# A helical minibinder against the quinol monooxygenase YgiN

The target is the quinol monooxygenase YgiN from Pedobacter, or possibly one domain of it.

Target sequence: MVTYLTIFQTNDENASRGLELIFSKLRKNTPSEPGCISYKIYTEVNNPLRSYILEIWMSQEQFEDHGEVAAANGYVKQALVFTTGPIETFQIIEK

Starting binder, 84 residues: MVTPEERRTAREAFRSPELRREIRRMARQVRTFHEWAALGPGRLQEYVEHVLGPGADVAVYERRIARSLRIAAAYEELEREARR

Predicted starting complex, target first:
Amino acid sequence: MVTYLTIFQTNDENASRGLELIFSKLRKNTPSEPGCISYKIYTEVNNPLRSYILEIWMSQEQFEDHGEVAAANGYVKQALVFTTGPIETFQIIEK
Amino acid sequence: MVTPEERRTAREAFRSPELRREIRRMARQVRTFHEWAALGPGRLQEYVEHVLGPGADVAVYERRIARSLRIAAAYEELEREARR
């Protein structure tokens, strides 16, 4: 079981609305993918220009399989149109 | 051919109710995939697009179904061995 945190930053509300369209598709389809244990998207209460995806997968390989689907659907390239820099992704563990 | 990683994932499920639930869900997905495949390639394409989104590649999903089957089968084998 693996956990990943991905961080998205935008410059304005228009960019954030654009990113939300991509998040809507991810939120709809990702939970049905094999190995998806949890898939949740967050925005900071006091910073609507910063968003997070917290995802838990059964295995590293199934997380990587999801990455291939997201790339093939163009979601990564589309998100980069709206973000202010690279999209940061970290593998994390519970302490 | 079950990989070492896939076998390790199956073993991990003995300690994780969440992983056991996902194994059961994946086993249902394997059955559903084959049921739609039996209806023909057009119907299978419709099903895969429902799961992964418009324009999804059936071959991509089929490889994921194959991994799901290997993990579920490995878990069943380990479960049977543990009962002996």

The site takes in the target's Pro31 to Ile37, largely a loop, along with Met1, Met58 and an acidic helix bearing Glu61, Asp65 and Glu68. Every structure and every effect on binding here is computed by a prediction model, not measured. Each round mutates the current lead, initially the starting binder; mutated residues are the binder's, and the partners they touch are the target's.

## Around the target's Met58 and Gly35

The first round puts isoleucine in place of Met26, which lies against Pro34 and Met58 from the binder's second helix. The variant is predicted to bind far more weakly. Isoleucine keeps Met58 but loses Pro34, so a shorter, branched side chain probably cannot span the two.

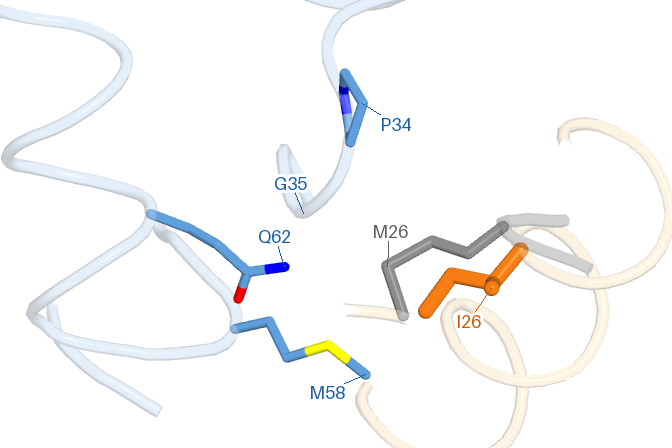
Isoleucine in place of Met26 near the target's Pro34 and Met58, with the old side chain gray, the new one orange and target residues blue. Here and below, any dashes link polar atoms that lie close in one sampled model; some don't hold up in repeat predictions, and the text doesn't count them.

Next come valine in place of Ile23, which grazes Met58, and isoleucine in place of Val60, which grazes Val69 from the fourth helix. Predicted binding is tighter, and this becomes the current lead. Val23 settles against Met58 and Ile60 reaches Glu68. Closer packing at either spot could be responsible.

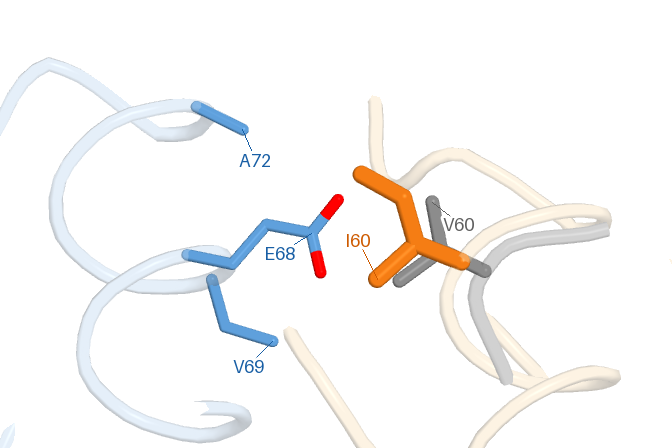
Isoleucine in place of Val60, with the target's Glu68, Val69 and Ala72.

Aspartate in place of Glu22 is paired with asparagine in place of Gln29. Glu22 hydrogen-bonds to the Gly35 backbone and lies against Gly35, Ile37 and Met58; Gln29 hydrogen-bonds to the Ser32 backbone. The pair is predicted to bind much more weakly, and the model cannot place the binder reliably. Both side chains are a carbon shorter, so either may fall short of its partner.

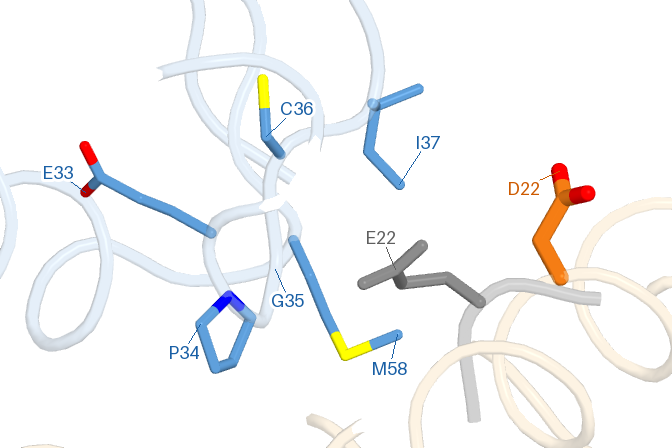
Aspartate in place of Glu22, laid onto the earlier pose beside the target's Gly35, Ile37 and Met58.

The fourth round tries isoleucine in place of Glu22, with glutamine in place of Leu52, a third-helix residue touching Glu33 and Val69. This design is predicted to bind more weakly. Ile22 cannot make the side-chain hydrogen bond to Gly35 and lets go of Ile37, while Gln52 loses Glu33 but keeps the backbone bond to Asn73. Either loss could matter.

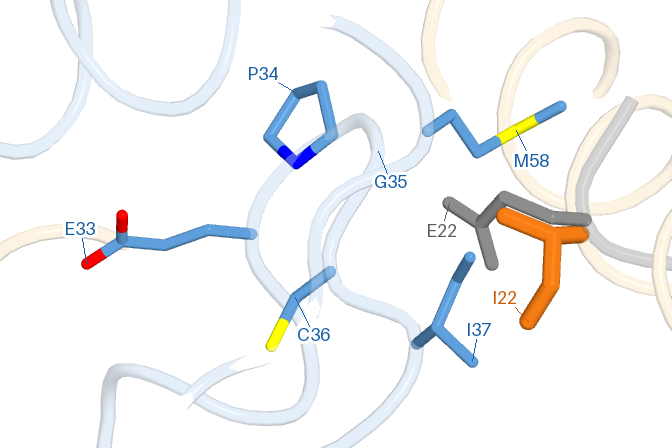
Isoleucine in place of Glu22, with the target's Gly35, Ile37 and Met58.

## The target's acidic helix and Ile37

Valine returns in place of Ile60, which rests on Glu68, alongside leucine in place of Ile71, which only brushes Met58 and Gln62. Predicted binding is far weaker, with no dependable pose. Lost packing at 60 may contribute, but the starting binder docks with valine there, so that is hardly a full explanation.

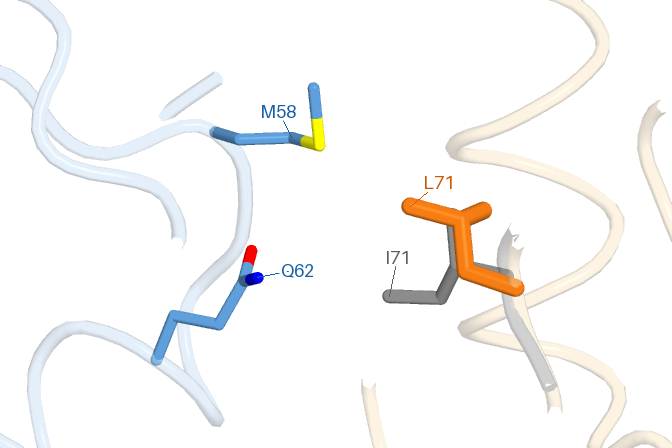
Leucine in place of Ile71, laid onto the earlier pose near the target's Met58 and Gln62.

Glutamine in place of Glu18 alters a side chain lying on Ile37. The prediction hardly moves, and the current lead stays. Glutamine makes the same contact, which suggests the charge matters little.

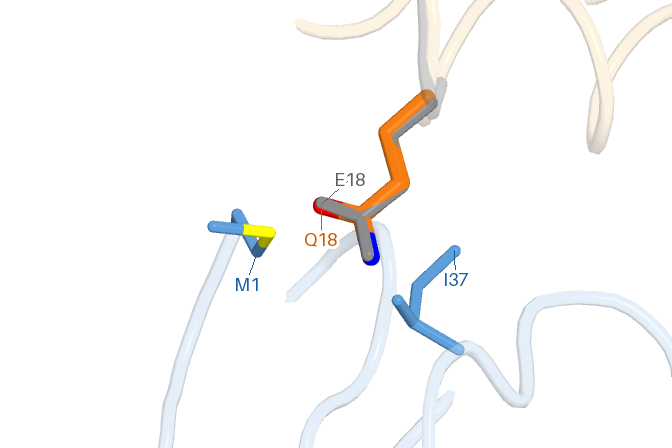
Glutamine in place of Glu18, with the target's Met1 and Ile37.

Then comes glutamine in place of Arg64, which forms salt bridges with Glu33 and Asp65 and hydrogen-bonds to the Pro34 backbone. The variant is predicted to bind more tightly and takes over as the current lead. Gln64 hydrogen-bonds to Glu33 and still packs against Pro34 and Asp65. A smaller, neutral side chain may be cheaper to bury here, though the contacts alone do not explain the gain.

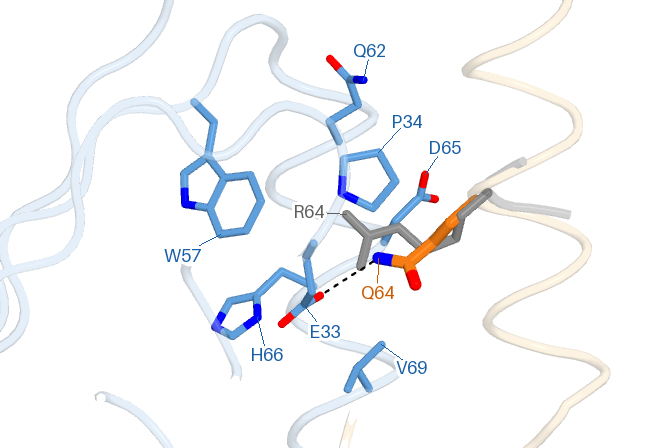
Glutamine in place of Arg64, with the target's Glu33, Pro34 and Asp65.

The eighth round combines aspartate in place of Gln29, the partner of Ser32, with valine in place of Ile60, now touching Glu68 and Val69. The result is predicted to bind much more weakly, and its placement is uncertain. Both mutations shorten a contacting side chain, and aspartate cannot donate a hydrogen bond, but their effects cannot be separated.

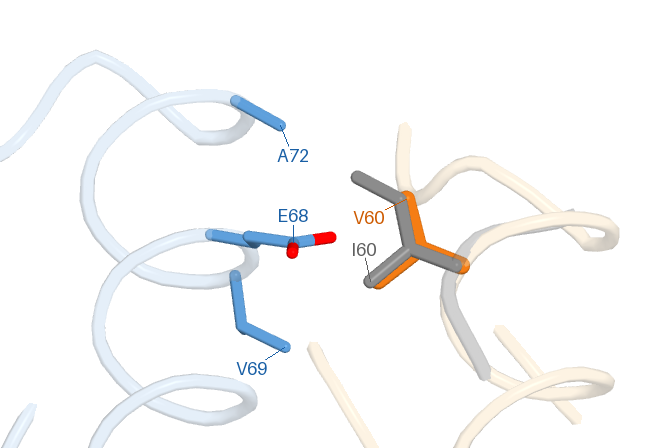
Valine in place of Ile60, laid onto the earlier pose by the target's Glu68, Val69 and Ala72.

Valine in place of Leu19, which touches Ile37 and Met58, comes with leucine in place of Ser68, which skims Pro34 and Gln62. Together they are predicted to bind far more weakly. Val19 loses Ile37, and Leu68 presses against Pro34. A gap at the first position or crowding at the second would each be plausible.

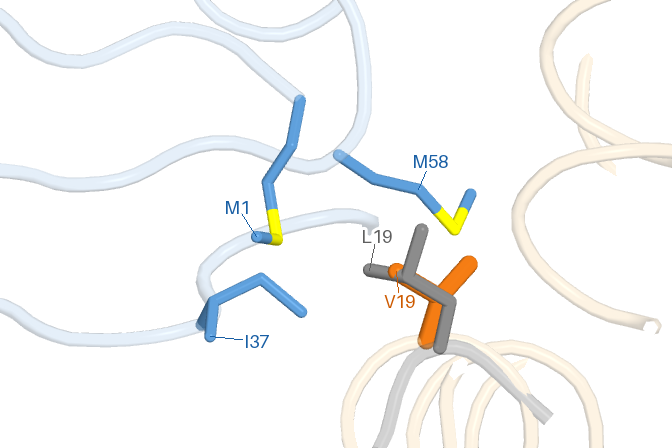
Valine in place of Leu19, with the target's Met1, Ile37 and Met58.

Serine in place of Arg67 removes a side chain that lies along Glu61 and forms a salt bridge with Asp65. The model expects weaker binding. Ser67 hydrogen-bonds to Ser59 and touches Gln62, which apparently does not make up for the lost charge pairing with this acidic helix.

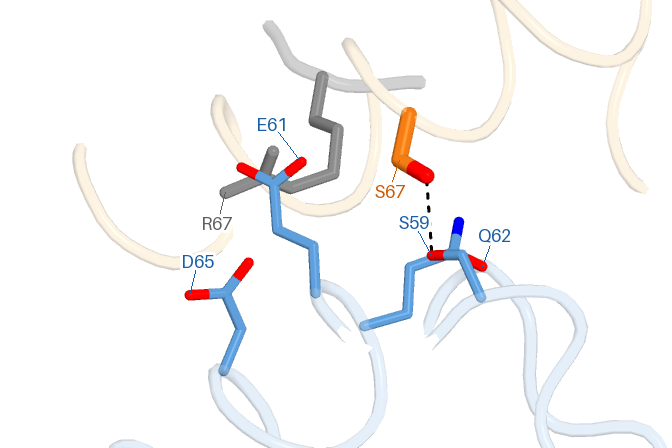
Serine in place of Arg67, with the target's Ser59, Glu61, Gln62 and Asp65.

## The target's Pro34 loop and the rim

Asparagine in place of Met26 revisits the side chain spanning Pro34 and Met58. Predicted binding weakens sharply. The binder shifts, and Asn26 hydrogen-bonds to the backbone of Glu33, Gly35 and Cys36 but leaves Pro34. As with isoleucine, the lost nonpolar contact is a likely cost, and new hydrogen bonds do not repay it.

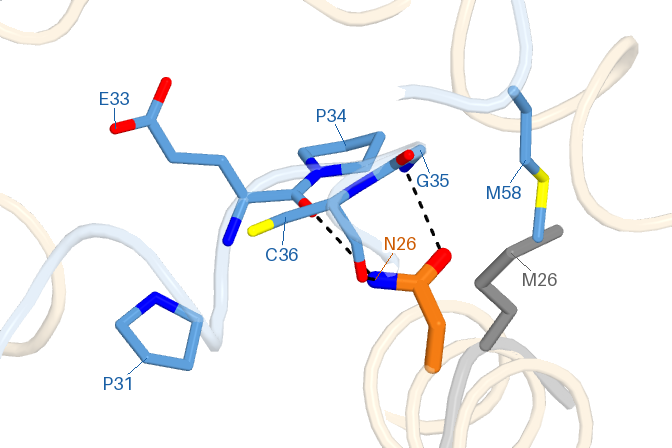
Asparagine in place of Met26, with the old binder laid onto the new pose beside the target's Glu33 to Cys36 and Met58.

The twelfth round puts isoleucine in place of Val51, in glancing contact with Asn29 and Ser32. Predicted binding is essentially unchanged. Isoleucine stays just as peripheral, and the mutation is not kept.

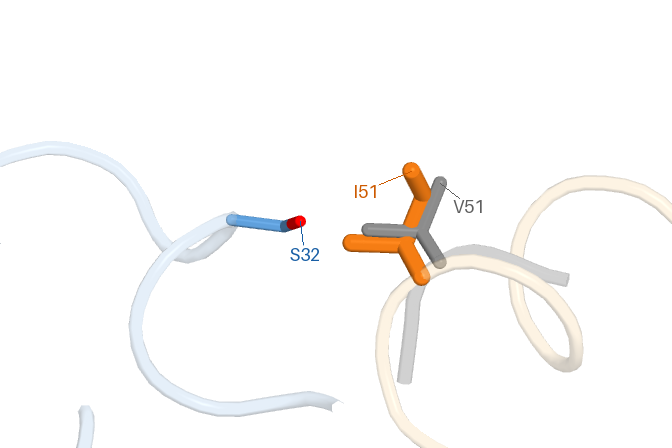
Isoleucine in place of Val51, near the target's Ser32.

On the first helix, arginine in place of Glu5, which touches Glu61, accompanies alanine in place of Glu12, which hydrogen-bonds to the Met1 backbone. The pair is predicted to bind about as well as the current lead, which stays. Arg5 gains a salt bridge with Glu61, while Ala12 has no lasting contact. The effects may cancel, or both may be small.

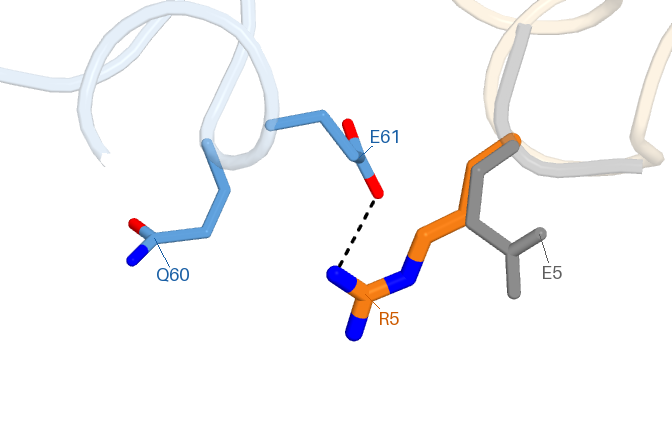
Arginine in place of Glu5, with the target's Gln60 and Glu61.

Methionine in place of Glu12 changes that partner of Met1 on its own. Again the predicted binding holds level, and the mutation is set aside. Met12 only brushes Met1, so the hydrogen bond seems dispensable.

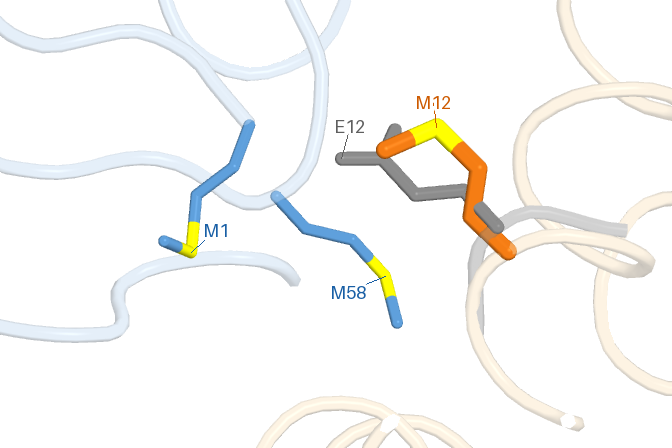
Methionine in place of Glu12, with the target's Met1 and Met58.

Arginine in place of Glu22 reverses the charge that sits against Gly35, Ile37 and Met58. This variant is predicted to bind far more weakly. Arg22 hydrogen-bonds to the Ile37 backbone but abandons Gly35 and Met58, and the binder's Glu18 and Leu19 lose Ile37. Glutamate's length and ability to accept a hydrogen bond probably both suit this spot, consistent with the aspartate and isoleucine variants.

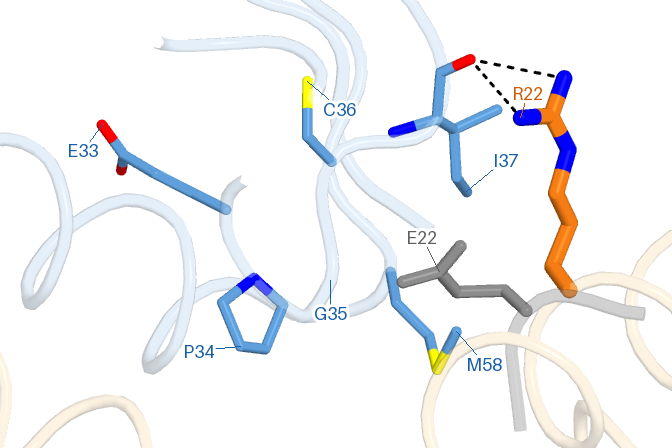
Arginine in place of Glu22, with the target's Gly35, Ile37 and Met58.

Leucine in place of Val51 returns to the fringe by Asn29 and Ser32. No real change in binding is predicted, and leucine is not kept. It packs against Ser32, but the binder's Arg25 loses its bond to that residue and Leu52 leaves Val69, perhaps an even trade.

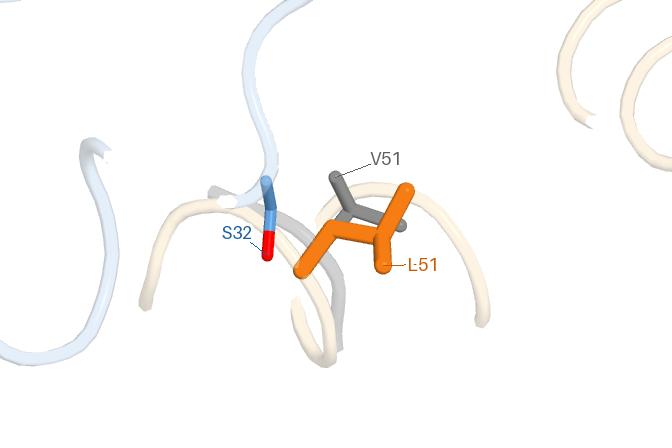
Leucine in place of Val51, near the target's Ser32.

## What the site asks of a binder

The best design comes from the seventh round. It carries Val23, Ile60 and Gln64, and is predicted to bind more tightly than the start, with a confidently modelled interface.

Final sequence: MVTPEERRTAREAFRSPELRREVRRMARQVRTFHEWAALGPGRLQEYVEHVLGPGADVAIYERQIARSLRIAAAYEELEREARR

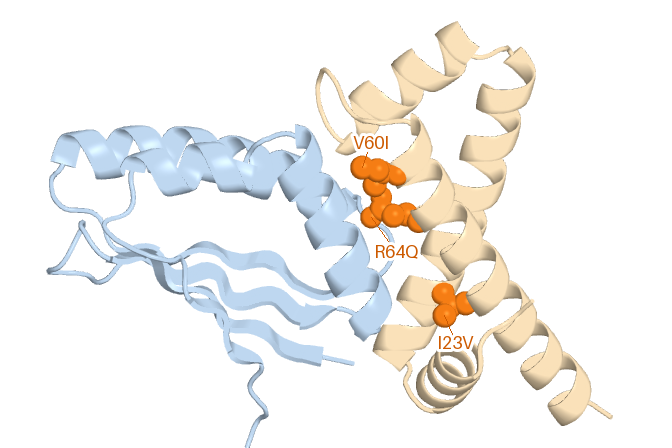
The final complex, with the target pale blue, the binder pale orange and side chains that differ from the start as orange spheres.

The predictions favor a second helix fitted closely to the target's Pro34, Gly35, Ile37 and Met58. Single mutations support the binder's long, nonpolar Met26 and its hydrogen-bonding Glu22. Leu19, Val23 and Gln29 also look worth keeping, as do Leu52 and Ile60 on the neighboring helices, though these were changed only in pairs. Arg25 bonds to the target's loop backbone but is untested.

Facing the target's acidic residues, the preference depends on position: arginine at the binder's 67, but neutral glutamine at 64. Binder positions 5, 12, 18 and 51 tolerate the substitutions tried. The predictions argue against shortening or branching Met26, reversing the charge of Glu22, and giving up close nonpolar packing for extra hydrogen bonds.